Researcher: The target is an AAA domain-containing protein from Mucilaginibacter gossypii.

Target sequence: MKEVIGRIEEQLILGQALQSNEAELIAIFGRRRVGKTYLIRKSFQKHIIFEISGVHNATLKDQLINFSNTLAERMQLPIPPAIPSNWTQAFQMLKNYAEPLLKKNKCVIFLDEFPWLSSAKSGFLPAFEFFWNSWGTKQNKTTWFLPFVDQQHHG

Starting binder: MDLAERLARAPSAIEALRMLSEFPDLSPFSLIYYLFRFFGADGFTPAERRAARRAARRNGLRFVFILDEEEERRARRR

Modelled complex:
Amino acid sequence: MKEVIGRIEEQLILGQALQSNEAELIAIFGRRRVGKTYLIRKSFQKHIIFEISGVHNATLKDQLINFSNTLAERMQLPIPPAIPSNWTQAFQMLKNYAEPLLKKNKCVIFLDEFPWLSSAKSGFLPAFEFFWNSWGTKQNKTTWFLPFVDQQHHG
Amino acid sequence: MDLAERLARAPSAIEALRMLSEFPDLSPFSLIYYLFRFFGADGFTPAERRAARRAARRNGLRFVFILDEEEERRARRR
Repeated sequence: MKEVIGRIEEQLILGQALQSNEAELIAIFGRRRVGKTYLIRKSFQKHIIFEISGVHNATLKDQLINFSNTLAERMQLPIPPAIPSNWTQAFQMLKNYAEPLLKKNKCVIFLDEFPWLSSAKSGFLPAFEFFWNSWGTKQNKTTWFLPFVDQQHHG
Repeated sequence: MDLAERLARAPSAIEALRMLSEFPDLSPFSLIYYLFRFFGADGFTPAERRAARRAARRNGLRFVFILDEEEERRARRR
């Protein structure tokens, strides 16, 4: 049976995030195969409004297409939204989608495989930082998970 | 000397966290990015994880570490 080091402290942090009345930004460090990332996702399942995953081999354009397709599915749109030109525009689209949902419930957003999303040339990190500082911090019912899961190497 | 060069020479995650605290304009997202880039998931000892959580909280972030037994053994060997 696997034992996760620091489990008590991590469980406390997650419990606090579920009960929080503040915008929460949580970085998750671990390997995807540990199973605990899956359990965290299941624990927040009813609150997840959006999840996107970085893809190791994807171009910026491919990742923005993936963003647009994911958003269209969540919004149940009869016509897919335009593909954003950059991450700044993508986050504006995410904001517009999320705002009505935040009136009802606590909302959780997963930006999975964060390092692949935030490559230096993608512009993702500056765009997300601006989005977070200008809007995200003000959304007292949101919890954002940023998984930093190492997938490339076997030890 | 730039931050990436300094971090590449850091002898431990604790020293890297100390170096990162010397950059008052460093965003929380850059903090997360640099810590992961140089140390990965299993590059933190228990003491380093506690220090990283403290540093992140000062910047409005929470850290959660999800390690299995093999990853923890590698972290301890450091």

Modeller: All structures and binding effects here are computational predictions, not experimental measurements.

Researcher: In the binder's fifth helix, E71 lies against target R31 and forms a salt bridge with it. Does E71Q increase binding, decrease it or leave it unchanged?

Modeller: Predicted binding is essentially unchanged, so the starting design remains the current lead. Glutamine loses the salt bridge but still touches R31, suggesting the charge is dispensable.

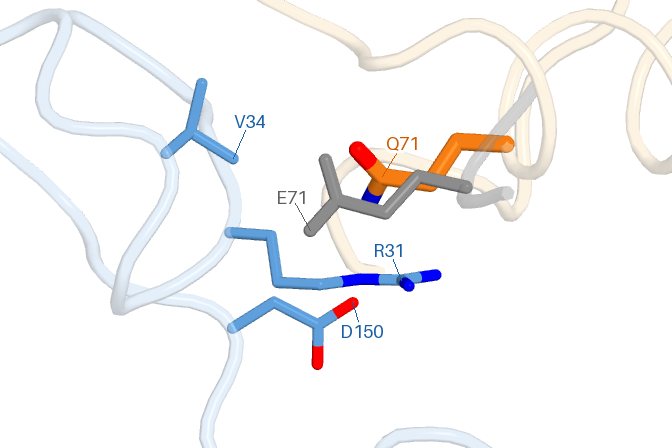
E71Q near target R31, with the old side chain gray, the new one orange and target residues blue. In every panel, a dashed line is a polar contact in that particular model; a bond that most other predictions lack is treated as absent in the text.

Researcher: The binder's F29, in helix 3, contacts target L25, F128, E129, W132 and L146. Would F29T make a worse or better binder?

Modeller: Worse, by prediction. Threonine keeps only F128 and E129, and the binder shifts. It is probably too small and polar for this largely hydrophobic pocket.

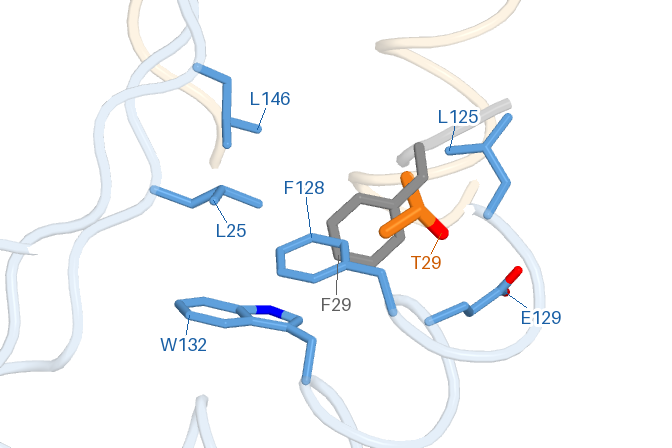
F29T among target L25, F128, E129, W132 and L146.

Researcher: R62, on the binder's strand, touches target I13 and I26, hydrogen-bonds to Q16, salt-bridges E24 and pairs backbones with L25 and A27. Is it true that R62K would impair recognition?

Modeller: No, modelled recognition stays steady, and the current lead stands. Lysine gives up Q16 and I26 but preserves the rest, which apparently suffices.

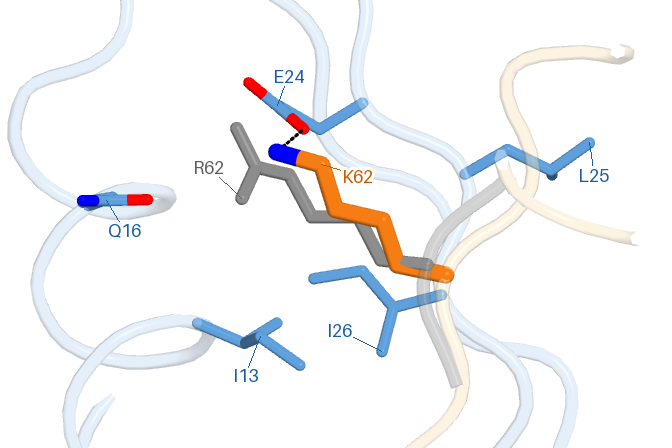
R62K beside target I13, Q16, E24 and I26.

Researcher: Binder R53, in helix 4, makes salt bridges to target E9 and E10. Is binding worse or better with R53Y?

Modeller: Neither, in the predictions, so arginine stays. Tyrosine trades both bridges for a hydrogen bond to E10, while binder L35 and F39 gain contacts with target F29 that may compensate.

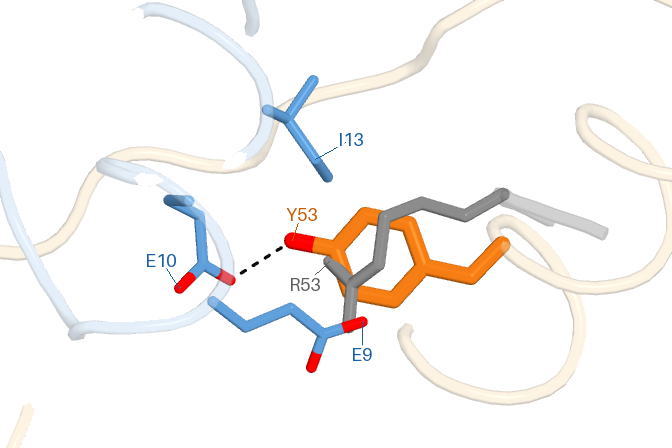
R53Y near target E9 and E10.

Researcher: Binder F36, in helix 3, rests against target F29, P115 and F148. Briefly, what does F36M do to binding?

Modeller: It has no clear predicted effect and is not adopted. The binder shifts, and methionine retains P115 and F148 but not F29. A flexible hydrophobic chain seems an adequate stand-in.

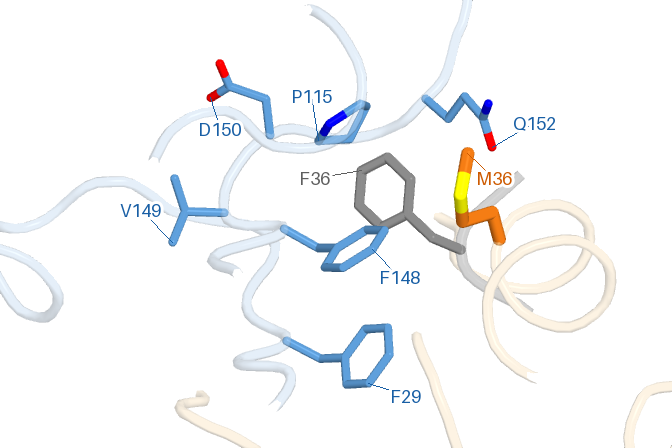
F36M with target F29, P115 and F148.

Researcher: On the binder's strand, F65 touches target F29, and its backbone hydrogen-bonds to target E10. Would you call the F65A mutant a stronger or weaker binder?

Modeller: Stronger, as modelled, and it becomes the current lead. Alanine only grazes those residues, but binder F44 now reaches target F29. Removing the ring may let its neighbours settle more comfortably.

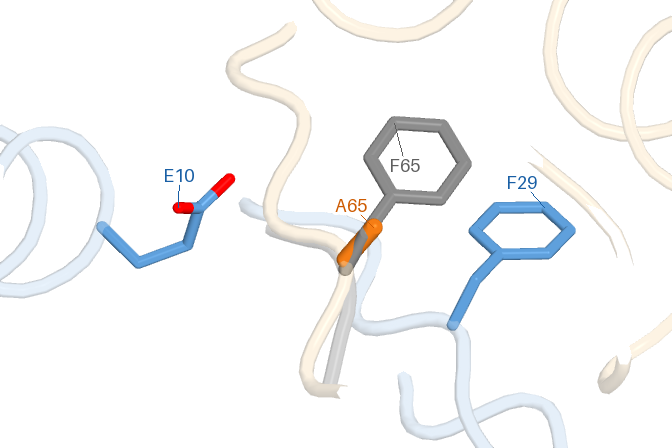
F65A beside target E10 and F29.

Researcher: F63, on the same strand, touches target F29 in the current lead. How would you classify the effect of F63Y on binding?

Modeller: As a predicted decrease. The binder shifts, leaving tyrosine away from F29 and just brushing target I13 and A27. Binder F44 loses target F29 too. The added hydroxyl plausibly suits this nonpolar spot poorly.

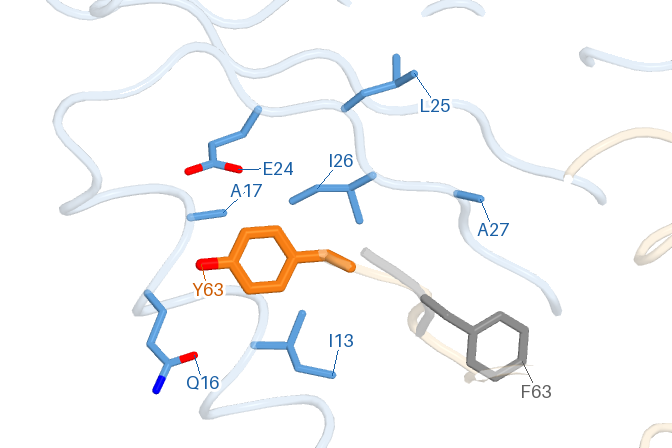
F63Y near target I13, I26 and A27.

Researcher: Binder I32, in helix 3, contacts target F148. Hypothetically, would I32G make the binder worse or better?

Modeller: Far better, by prediction, so the current lead now carries F65A and I32G. Glycine hardly meets the target, but the binder repositions: its F29 gains target L146, and its Y33 gains target F114 and P115. Isoleucine may have kept the helix from seating well.

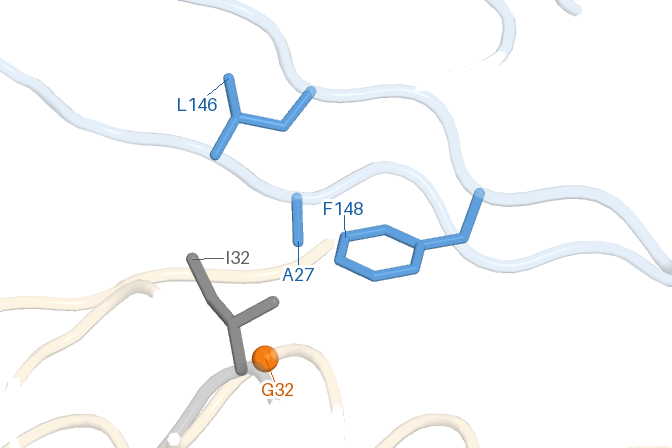
I32G near target A27, L146 and F148.

Researcher: Binder F36 now touches target F29, R31 and F148, with a backbone hydrogen bond to R31. Suppose I say F36Y would impair recognition. True?

Modeller: True, predicted recognition is greatly impaired. Tyrosine keeps F29 and F148 and adds P115, but loses R31, while binder Y33 loses target P115 and F148. Since methionine is tolerated in the starting design, the likely trouble is a hydroxyl on a rigid ring.

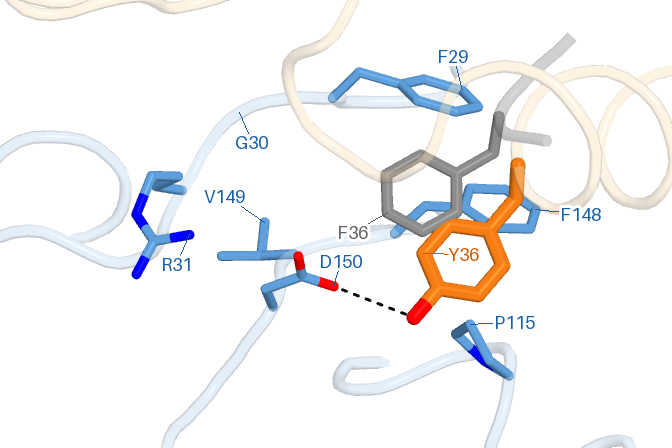
F36Y with target F29, R31, P115 and F148.

Researcher: Binder A65 now hydrogen-bonds to target E10 through its backbone. Is binding worse or better with the reversion A65F?

Modeller: The model makes it far worse. The ring touches target F29 again, but the E10 bond goes, and binder Y33 loses target F114, S118 and F148. Both substitutions here suggest that bulk disturbs the wider fit.

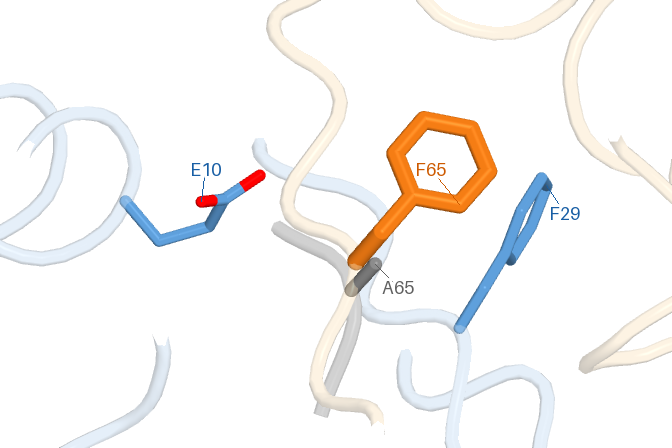
A65F beside target E10 and F29.

Researcher: In the current lead, binder E71 leans on target R32 and forms a salt bridge with it. In short, E71D and binding?

Modeller: It is predicted to impair binding. Aspartate keeps the salt bridge but no longer lies against R32. Given the neutral result with glutamine, length may matter more than charge, though the arginine partner differs.

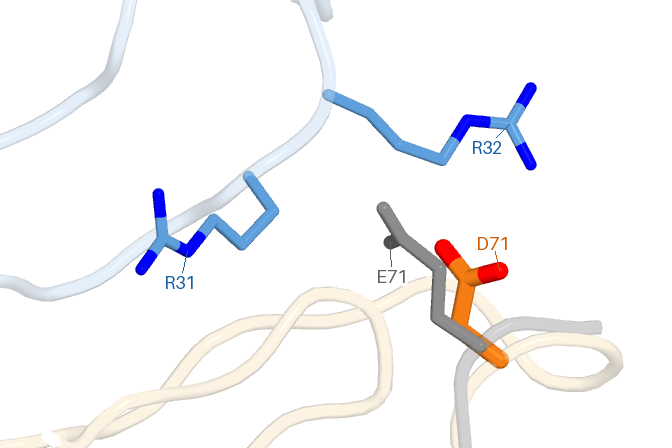
E71D near target R31 and R32.

Researcher: Binder Y33, in helix 3, touches target F114, P115 and F148 and hydrogen-bonds to S118. Would Y33W give a stronger or weaker binder?

Modeller: A weaker one, computationally. Tryptophan holds P115 and S118 but loses both phenylalanines, and binder F36 and F39 lose contact with target R31. The larger ring probably fits less well.

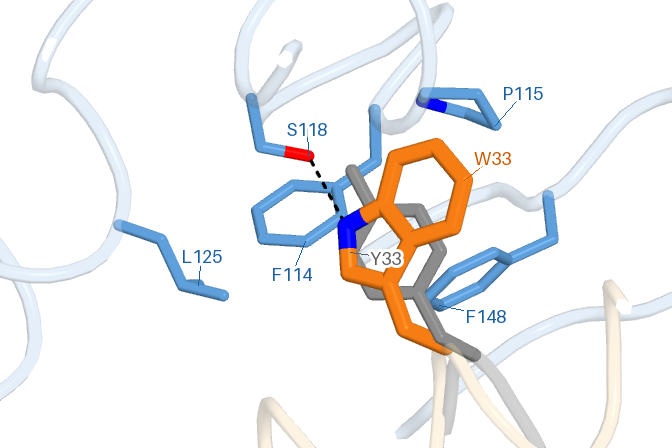
Y33W among target F114, P115, S118 and F148.

Researcher: Binder S27, in the loop before helix 3, hydrogen-bonds to target E129. Is binding increased, decreased or unchanged by S27G?

Modeller: Sharply decreased, in the predictions. Glycine makes no lasting target contact, and binder Y33, F36 and F39 each lose one. Serine likely anchors the start of the helix, whereas glycine lacks the hydroxyl and adds flexibility.

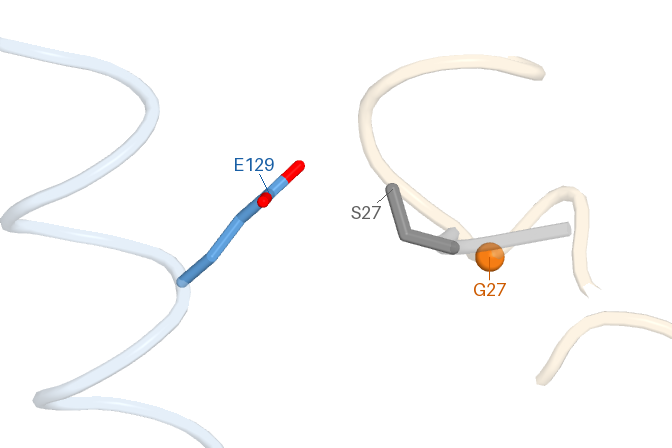
S27G beside target E129.

Researcher: Binder L35, in helix 3, contacts target F29. Would the binder be worse or better with L35I?

Modeller: It is predicted to be much worse. Isoleucine still touches F29, so that contact doesn't explain it. Binder Y33, F36 and A65 each lose an interaction, perhaps because branching near the backbone disturbs the helix.

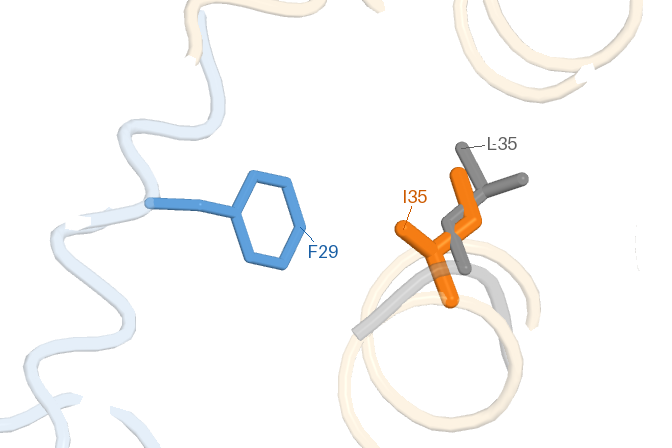
L35I beside target F29.

Researcher: Binder F63 now touches both A27 and F29 of the target. Is it fair to say F63V would impair recognition?

Modeller: Yes, modelled recognition suffers. Valine keeps F29 but loses A27. With tyrosine also unfavorable, this site seems to want a side chain both large and nonpolar.

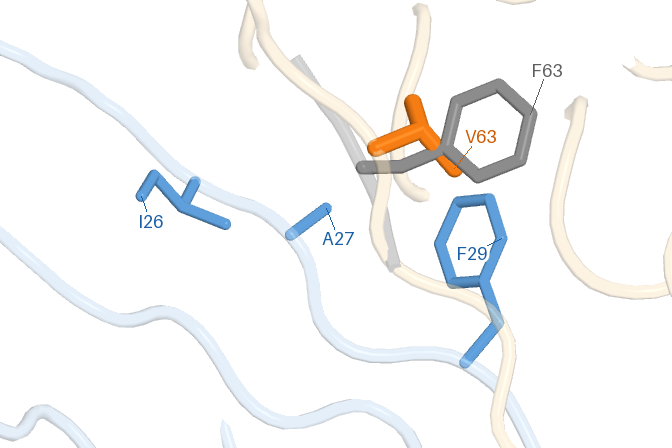
F63V near target I26, A27 and F29.

Researcher: Binder L67, in the loop after the strand, makes a backbone hydrogen bond to target K36. Does L67D make binding worse or better?

Modeller: Far worse, as computed. Aspartate gains a salt bridge to target R7 but loses the K36 bond, and binder Y33 loses target F114, P115 and S118. The new pairing may pull the binder out of position.

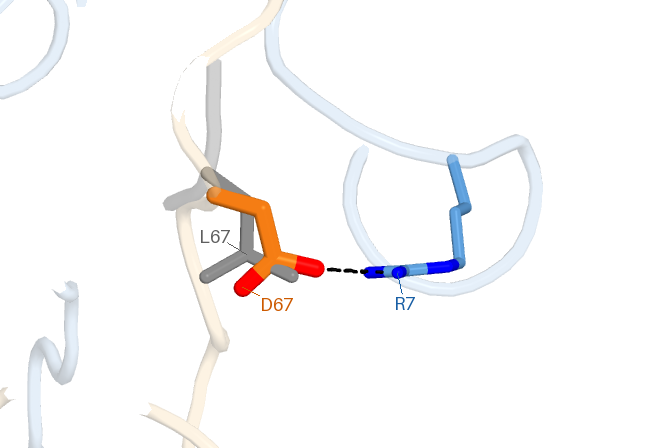
L67D near target R7.

Researcher: Which design is best overall, and what does this target want?

Modeller: The mutant carrying I32G and F65A, with a confidently modelled interface and far better predicted binding than the start.

Final binder: MDLAERLARAPSAIEALRMLSEFPDLSPFSLGYYLFRFFGADGFTPAERRAARRAARRNGLRFVAILDEEEERRARRR

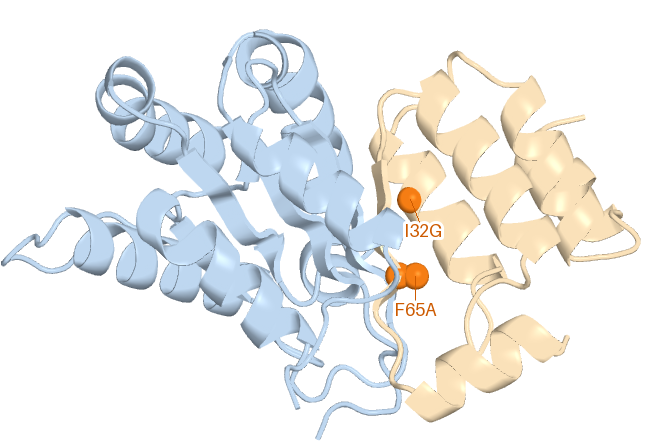
The final complex, with the target pale blue, the binder pale orange and the changed side chains as orange spheres.

Modeller: The predictions favor a binder strand, residues 62 to 66, paired with the backbone of target L25, A27 and F29, alongside a closely seated helix 3. On the binder, they favor phenylalanine at 29 for the pocket around target F128 and W132, tyrosine at 33 for target F114, P115 and S118, leucine at 35, phenylalanine at 36 and 63, and serine at 27 for target E129. Binder positions 32 and 65 do best small, apparently making room for these contacts.

Individual salt bridges from binder positions 53, 62 and 71 look more forgiving, at least in the starting design. The predictions argue against hydroxyls on the rings at 36 and 63, smaller residues at 27, 29, 63 and 71, tryptophan at 33, isoleucine at 35, bulk at 65 and aspartate at 67.